# A minibinder for an OmpH family protein from Nevskia

The target is an OmpH family outer membrane protein from Nevskia. Its binding site is largely helical, mixing nonpolar side chains with glutamines and charged residues, and faces helices 1 and 4 of a 77-residue minibinder. All structures and binding effects here are computed predictions, not experimental measurements.

Target sequence: MIQPRILAAIATCATLALFAAPTTAQAQSKVAAVRFDDAVRASPQYKQADAKMTSEFSKRKTDLETSSKQFEADVEKFKRDRVTISPDAQAKTEKDLAARQVDLTQAGRKFQEDAQTRQRELTNDVVGKVRDAVVAVAKEKGYDMVIADPVYATTTLDITDDVVKKLGGTGAGAPGK

Starting binder: SDELLEELKEIVKEFEDQIDDETLKILKEIIELAEKGDYEKAKEVLKKHKKEFDKDENGFVMFIIIIAIIIVLFAFS

Folding the sequences together gives this model.
Amino acid sequence: MIQPRILAAIATCATLALFAAPTTAQAQSKVAAVRFDDAVRASPQYKQADAKMTSEFSKRKTDLETSSKQFEADVEKFKRDRVTISPDAQAKTEKDLAARQVDLTQAGRKFQEDAQTRQRELTNDVVGKVRDAVVAVAKEKGYDMVIADPVYATTTLDITDDVVKKLGGTGAGAPGK
Amino acid sequence: SDELLEELKEIVKEFEDQIDDETLKILKEIIELAEKGDYEKAKEVLKKHKKEFDKDENGFVMFIIIIAIIIVLFAFS
């Protein structure tokens, strides 16, 4: 036979525990996630950097394309004509084509090196602007920390679209691309 | 030669996040063919997929990669 006073004591302790539970909340750091590479690629500043690359290298790109196409055409013509021209003409043409191939390869490597160096410079400038936008969004929303490119975050923690909009873009879209 | 091919692989790796998945798959196929010495097949794949390489989404980075491919495929052996 259970005593009524013992049951009342148990119920009272349980009731107090329920009321005490809401008051034990502790301060927590607010953490956001950003898909940083997606924010960079979606930013208007990245598109402006790409347009700047195109503008700065447009003539060198066209000249290299034209020279490469002309070289390929001349190689093909020589293959057709080889059996009908003199041995001296064959040797001269082979020497000229070999020299042009070396020159094109060197010009292509120089273009590649210059373009890669410039792309890194412009991309680094964009990264700086995106980083500043991440900080601004984090401060506006009261985040204490932002983790870049996490393995996983819920969409409620993901500020990528807010960052892109801060930069003047429309958003980065869904994760995983 | 082998040095130029390794430079191409490094360039593709540097920019792979800026290239769509379909185009990246094609670039990897070209690299695999060049590794096997199948340069004529690699040239055919490059020419066949010109539209994939010319997409606006890939930007200027794609031209840097195309030049690197041309250097590898036209280098003296």
């Amino acid at each position: 036979m259970i005593q009524p006073r013992i049951l009342a004591a148990i119920a009272t302790c349980a009731t107090l525990a329920l009321f005490a539970a809401p008051t034990t909340a502790q301060a927590q750091s607010k953490v956001a996630a950003v898909r940083f590479d997606d924010a960079v690629r979606a930013s208007p500043q990245y598109k402006q950097a790409d347009a700047k690359m195109t503008s700065e290298f447009s003539k060198r790109k066209t000249d290299l394309e034209t020279s490469s196409k002309q070289f390929e055409a001349d190689v093909e013509k020589f293959k057709r004509d080889r059996v009908t021209i003199s041995p001296d003409a064959q040797a001269k043409t082979e020497k000229d084509l070999a020299a042009r191939q070396v020159d094109l390869t060197q010009a292509g490597r120089k273009f590649q090196e210059d373009a890669q160096t410039r792309q890194r410079e412009l991309t680094n400038d964009v990264v700086g602007k995106v980083r500043d936008a991440v900080v601004a969004v984090a401060k506006e929303k009261g985040y204490d920390m932002v983790i870049a490119d996490p393995v996983y975050a819920t969409t409620t923690l993901d500020i990528t679209d807010d960052v892109v909009k801060k930069l003047g873009g429309t958003g980065a879209g869904a994760p995983g691309k | 030669s082998d040095e130029l091919l390794e430079e191409l692989k490094e360039i593709v790796k540097e920019f792979e996040d800026q290239i769509d998945d379909e185009t990246l798959k094609i670039l990897k196929e070209i690299i695999e063919l060049a590794e096997k010495g199948d340069y004529e097949k690699a040239k055919e794949v490059l020419k066949k997929h010109k539209k994939e390489f010319d997409k606006d989404e890939n930007g200027f980075v794609m031209f840097i990669i195309i030049i690197a491919i041309i250097i590898v495929l036209f280098a003296f052996s």

Each candidate is made from and compared with the baseline, the best design so far. Edits carry forward only where stated. Target residues are identified as such; all others belong to the binder.

## Helix 1 charges and helix 4 packing

The first candidate has arginine in place of Glu14, which hydrogen-bonds to target Gln116 and forms a salt bridge with target Arg120. The edit is expected to leave the complex about as stable. Arginine keeps the hydrogen bond but brings like charges together, while Phe74 gains contact with target Ser68. The salt bridge appears dispensable.

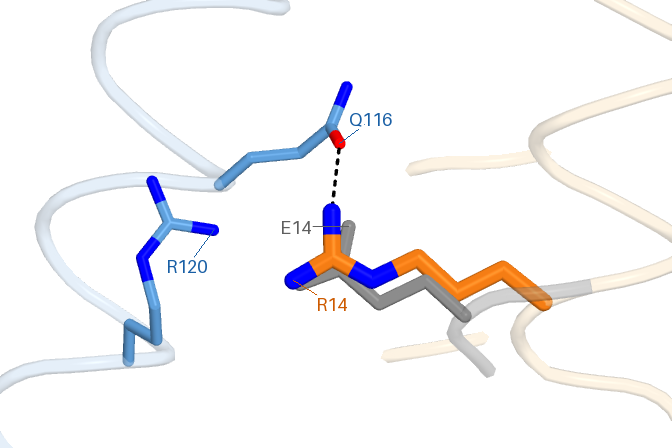
Arginine in place of Glu14 near target Gln116 and Arg120, with the old side chain gray, the new orange and target residues blue. Here and below, any dashes link polar atoms that lie close in one sampled model; the text follows the consensus of the predictions, so the two can differ.

Next come alanine in place of Glu7, aspartate in place of Glu14 and leucine in place of Phe60. The glutamates pair with target Arg109 and Arg120, and Phe60 rests against target Met53, Thr54 and Phe57. Together these edits disfavor predicted binding. No reliable bound arrangement emerges; losing the ring is one possible cause.

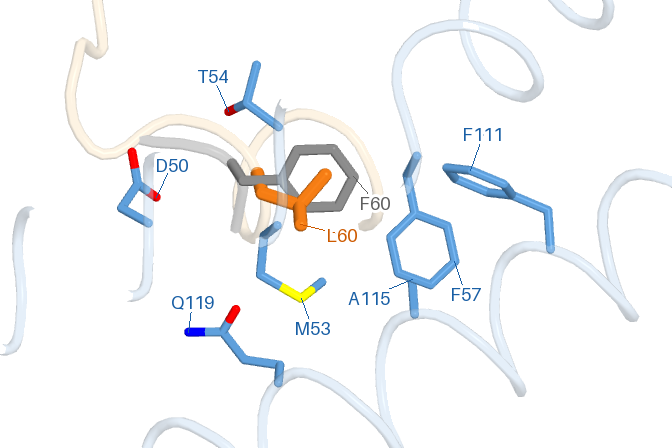
Leucine in place of Phe60, overlaid on the baseline pose near target Met53, Thr54 and Phe57.

Another candidate puts serine in place of Asp17, proline in place of Ala68 and leucine in place of Phe76. Asp17 has a backbone hydrogen bond with target Arg41; the others graze target Gln112 and Gln101. With these edits, the binder is expected to bind less tightly. Its placement is uncertain, perhaps because proline disrupts helix 4.

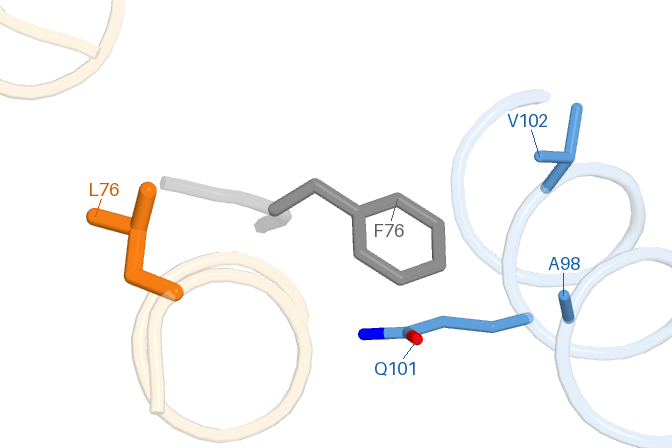
Leucine in place of Phe76, overlaid on the baseline pose near target Gln101 and Val102.

Methionine in place of Phe60 changes only the ring lying against target Met53, Thr54 and Phe57. This variant is predicted to bind worse and is dropped. It has no well-defined docking position, suggesting that a flexible chain cannot replace the flat ring.

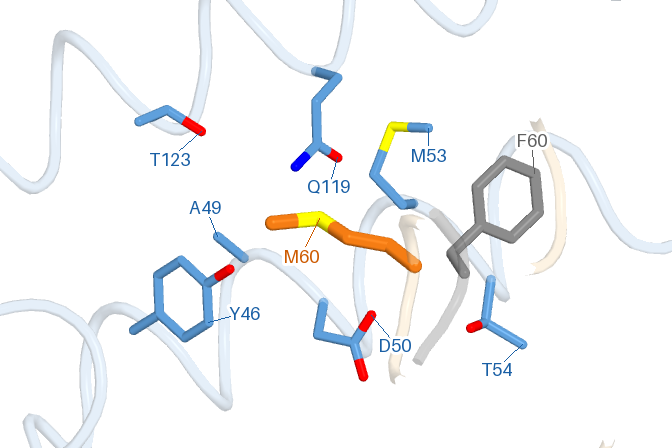
Methionine in place of Phe60 near target Asp50, Met53 and Thr54.

## The ends of helix 1 and their surroundings

Proline in place of Leu4 alters a side chain that leans on target Arg109. The complex is expected to remain about as strong. Proline only brushes the arginine, so this packing probably contributes little.

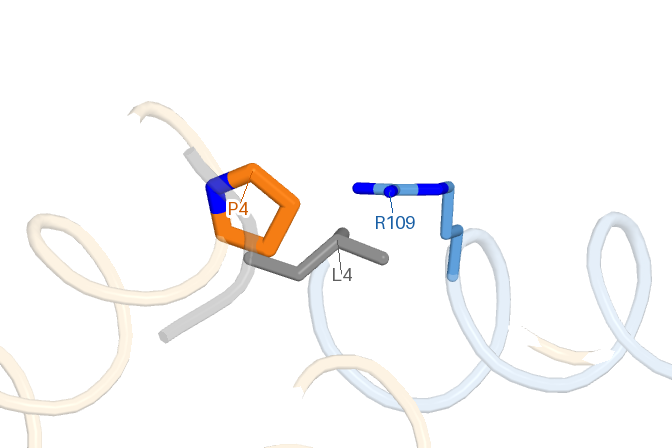
Proline in place of Leu4 beside target Arg109.

Leucine in place of Gln18 replaces a hydrogen-bond partner of target Tyr46. The edit strongly favors predicted binding and enters the baseline. Leucine packs against the tyrosine, and Asp17, Val61 and Ile64 gain contacts with target Asp37, Gln119 and Gln116, while Leu4 and Ile71 lose packing. Nonpolar contact and a small shift in seating may explain the gain.

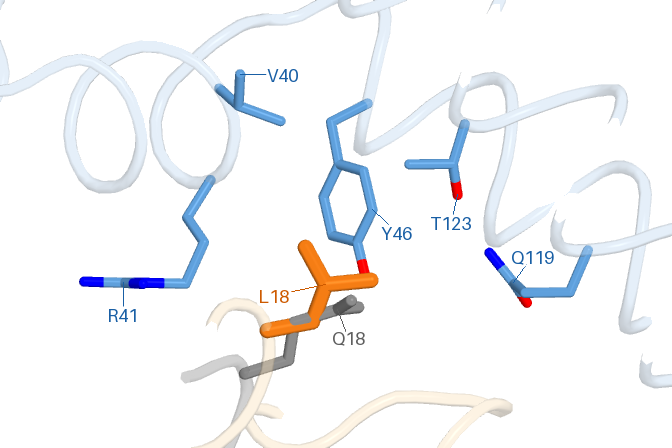
Leucine in place of Gln18 near target Arg41 and Tyr46.

The next candidate has glutamine in place of Leu18, isoleucine in place of Phe60 and asparagine in place of Phe76. Leu18 meets target Tyr46, Phe60 covers the patch around target Phe57, and Phe76 has no steady partner. With these edits, binding is expected to be much less tight. No dependable complex is modelled, plausibly because two packing sites change at once.

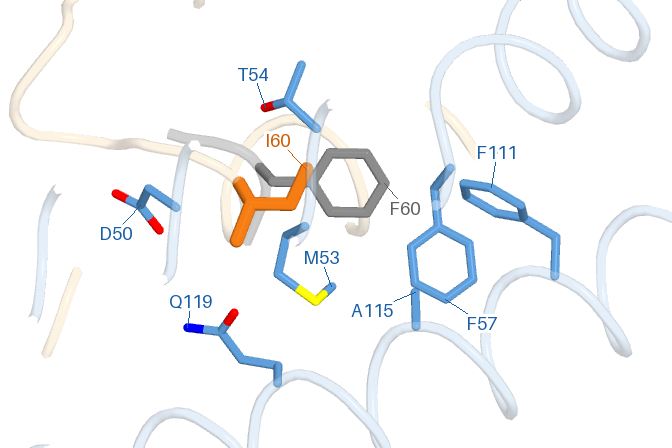
Isoleucine in place of Phe60 near target Met53, Phe57 and Phe111.

The same edits at the packing positions 18 and 60 now accompany glutamate in place of Asp21, which grazes target Lys177. This variant is dropped, with far worse predicted binding. Its position is again unresolved, casting suspicion on the shared edits.

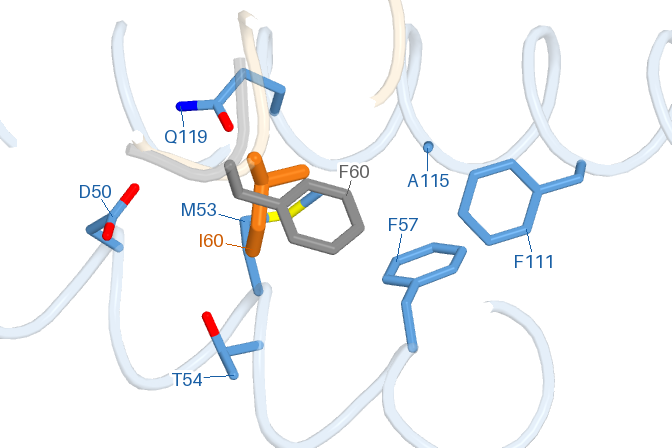
Isoleucine in place of Phe60, overlaid on the baseline pose near target Met53 and Phe57.

Glutamate in place of Asp21, beside target Lys177, then appears alone. It is expected to leave the complex essentially unchanged. The contact stays marginal, supporting the inference that positions 18 and 60 account for the preceding loss.

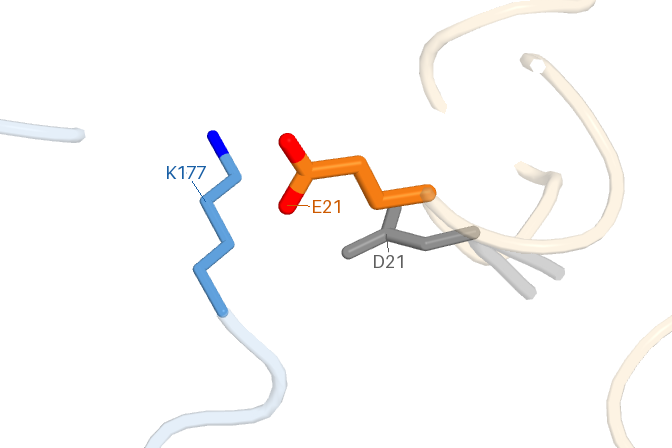
Glutamate in place of Asp21 near target Lys177.

## The aromatic face of helix 4 and its flanks

One candidate combines alanine in place of Glu14, glutamate in place of Asp17 and tryptophan in place of Phe63. Glu14 engages target Gln116 and Arg120, Asp17 meets target Asp37 and Arg41, and Phe63 touches target Lys61 and Phe111. The combination favors predicted binding and becomes the baseline.

Trp63 spreads across target Thr54, Ser58 and Lys61. Positions 14 and 17 largely disengage, and Leu18 shifts from target Tyr46 to target Arg41. The broader ring may help, as may reduced repulsion from target Asp37, but the effects are not separated.

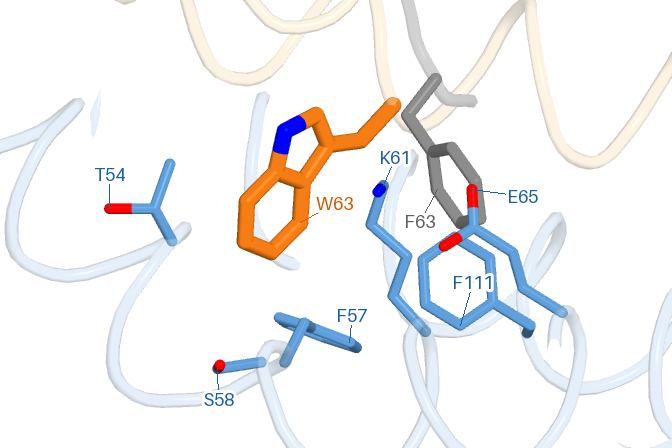
Tryptophan in place of Phe63 near target Thr54, Ser58 and Lys61.

Next are phenylalanine in place of Leu4, lysine in place of Glu40 and tyrosine in place of Phe60. Leu4 touches target Arg109, Glu40 lies near target Glu72 and Glu76, and Phe60 occupies its usual patch. With these edits, the binder is expected to hold less tightly. Phe4 adds target Thr105 and Lys40 finds no partner. Tyr60 reaches target Gln119 but leaves target Thr54, Phe57 and Ala115, so its hydroxyl may fit poorly.

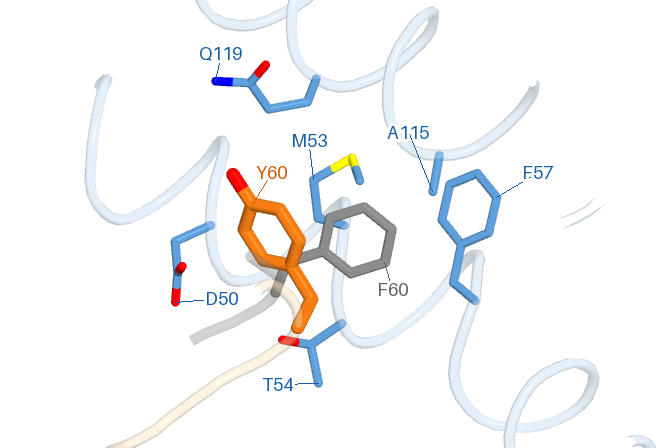
Tyrosine in place of Phe60 near target Asp50, Met53 and Gln119.

Tyrosine in place of Leu4, lysine in place of Leu18 and aspartate in place of Trp63 alter contacts with target Arg109, target Arg41 and the surface around target Ser58. The variant is predicted to bind far worse and is discarded. Tyr4 adds target Thr105, and Lys18 only skims target Tyr46. Asp63 pairs with target Lys61 but covers less surface, while Lys47 and Lys50 lose salt bridges to target Glu72 and Glu65. The new charge pair apparently cannot repay these losses.

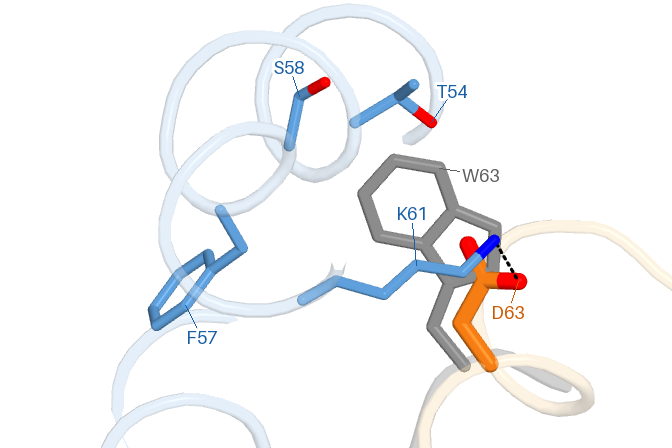
Aspartate in place of Trp63 near target Thr54, Ser58 and Lys61.

Another candidate has aspartate in place of Glu17, glutamine in place of Leu18 and threonine in place of Ile71. The first two old residues adjoin target Arg41; Ile71 meets target Gly108 and Arg109. These edits are expected to strengthen the complex, and all carry forward.

Asp17 makes a backbone hydrogen bond with target Lys177, Gln18 touches target Arg41 while hydrogen-bonding to target Tyr46, and Thr71 fits against target Thr105 and Gly108. No single edit can be credited, but leucine's earlier advantage at position 18 may depend on context.

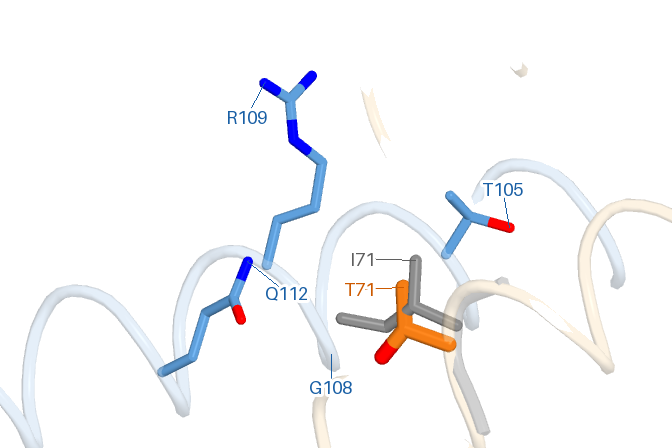
Threonine in place of Ile71 near target Thr105, Gly108 and Arg109.

Glutamate in place of Lys47 comes with phenylalanine in place of both Trp63 and Ile64. Lys47 grazes target Glu72, Trp63 covers target Ser58 and its neighbors, and Ile64 meets target Ala115 and Gln116. The set strongly disfavors predicted binding. No credible pose remains to show whether charge, crowding or lost surface is responsible.

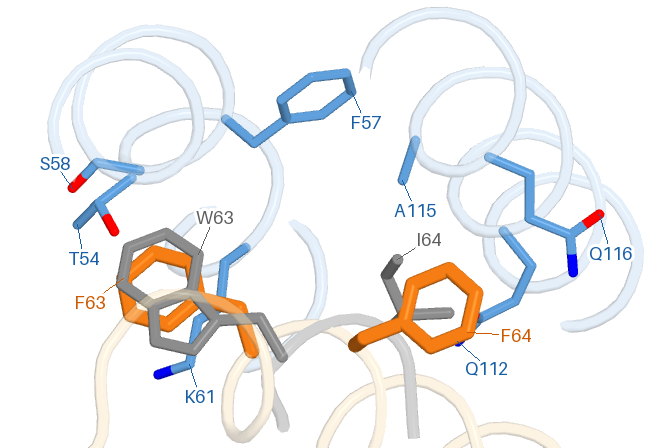
Phenylalanine in place of Trp63 and Ile64 near target Ser58, Lys61, Ala115 and Gln116.

Phenylalanine in place of Trp63 alone changes the ring against target Thr54, Ser58 and Lys61. With this edit, the binder is expected to bind far less tightly. Its placement becomes uncertain. Although earlier baselines accommodate phenylalanine, this one seems to need tryptophan's larger surface.

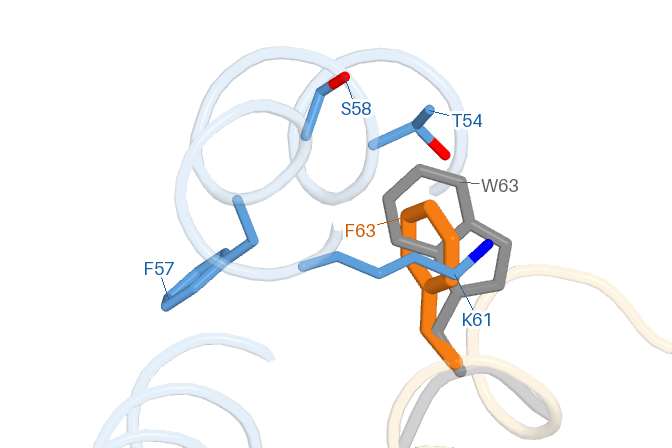
Phenylalanine in place of Trp63 near target Thr54, Ser58 and Lys61.

Arginine in place of Glu7, valine in place of Ile19 and leucine in place of Phe60 follow. The old residues respectively pair with target Arg109, brush target Lys177 and cover the patch around target Phe57. This variant is dropped, as predicted binding is far worse. No pose is trustworthy; charge repulsion and ring loss are both plausible causes.

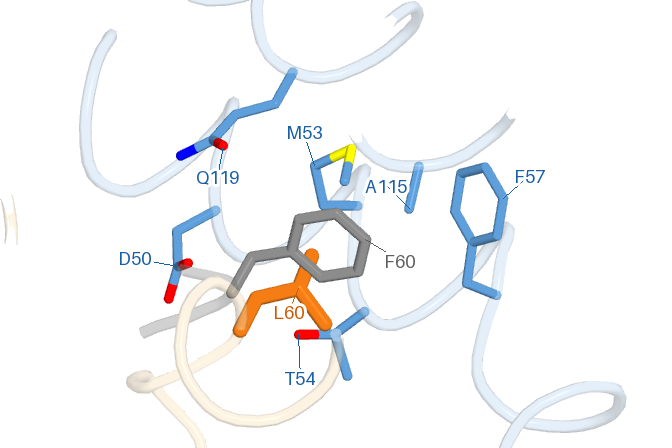
Leucine in place of Phe60 near target Met53, Thr54 and Phe57.

## The middle and end of helix 4

Aspartate in place of Glu16 joins glycine in place of Ala68 and isoleucine in place of Phe76. Ala68 rests on target Gln112, while the others scarcely reach target Lys177 and Gln101. The complex is expected to be about as strong. The new residues make little or no contact, and Ala75 loses its backbone hydrogen bond with target Gln101, suggesting that these interactions are secondary.

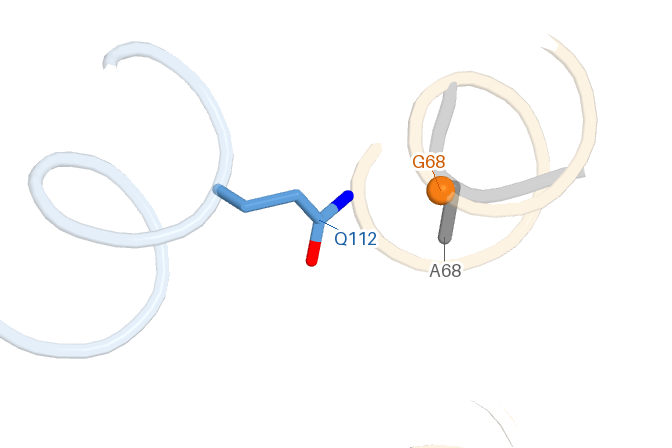
Glycine in place of Ala68 beside target Gln112.

Phenylalanine in place of Ile67 enlarges a side chain lying among target Lys61, Leu64 and Phe111. This edit disfavors predicted binding. The ring adds target Glu65, but Thr71 shifts from target Gly108 to target Arg109, and Phe74 loses target Leu104. The extra bulk probably disturbs packing farther along the helix.

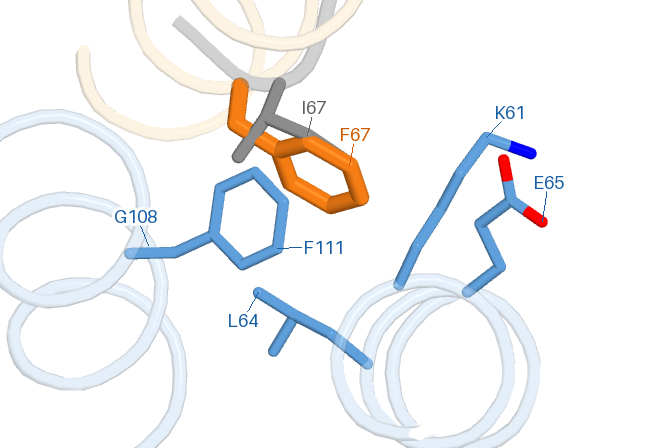
Phenylalanine in place of Ile67 near target Lys61, Leu64, Glu65 and Phe111.

## The whole interface

The best design is the baseline that introduces Thr71. It differs from the start by Ala14, Trp63 and Thr71, has a confidently modelled interface, and is predicted to bind far better.

Final binder: SDELLEELKEIVKAFEDQIDDETLKILKEIIELAEKGDYEKAKEVLKKHKKEFDKDENGFVMWIIIIAIITVLFAFS

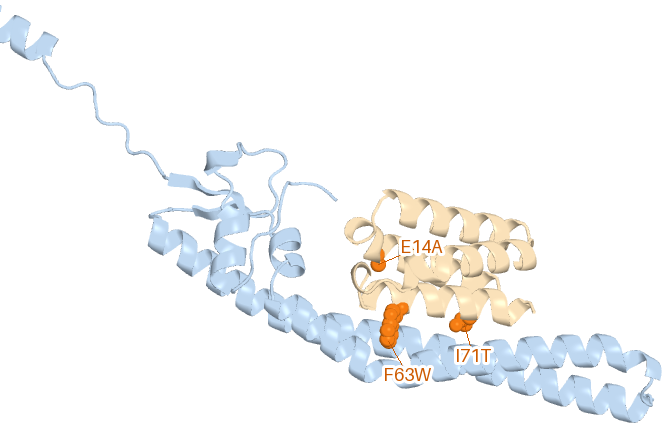
The final complex, with the target pale blue, the binder pale orange and side chains differing from the start as orange spheres.

The predictions favor an interface built on helix 4, with phenylalanine at 60 against target Met53, Thr54 and Phe57, tryptophan at 63 across target Thr54, Ser58 and Lys61, and isoleucine at 67 beside target Leu64 and Phe111. Ile64, Thr71 and Phe74 extend this face, though their separate contributions are untested. On helix 1, position 18 suits leucine or glutamine according to context, and Glu7 pairs with target Arg109. Positions 4, 14 and 21 appear tolerant.

The predictions argue against replacing Phe60, shrinking Trp63 or putting a bulky ring at 67. Less directly, they also discourage proline within helix 4 and positive charge at positions 7 and 18.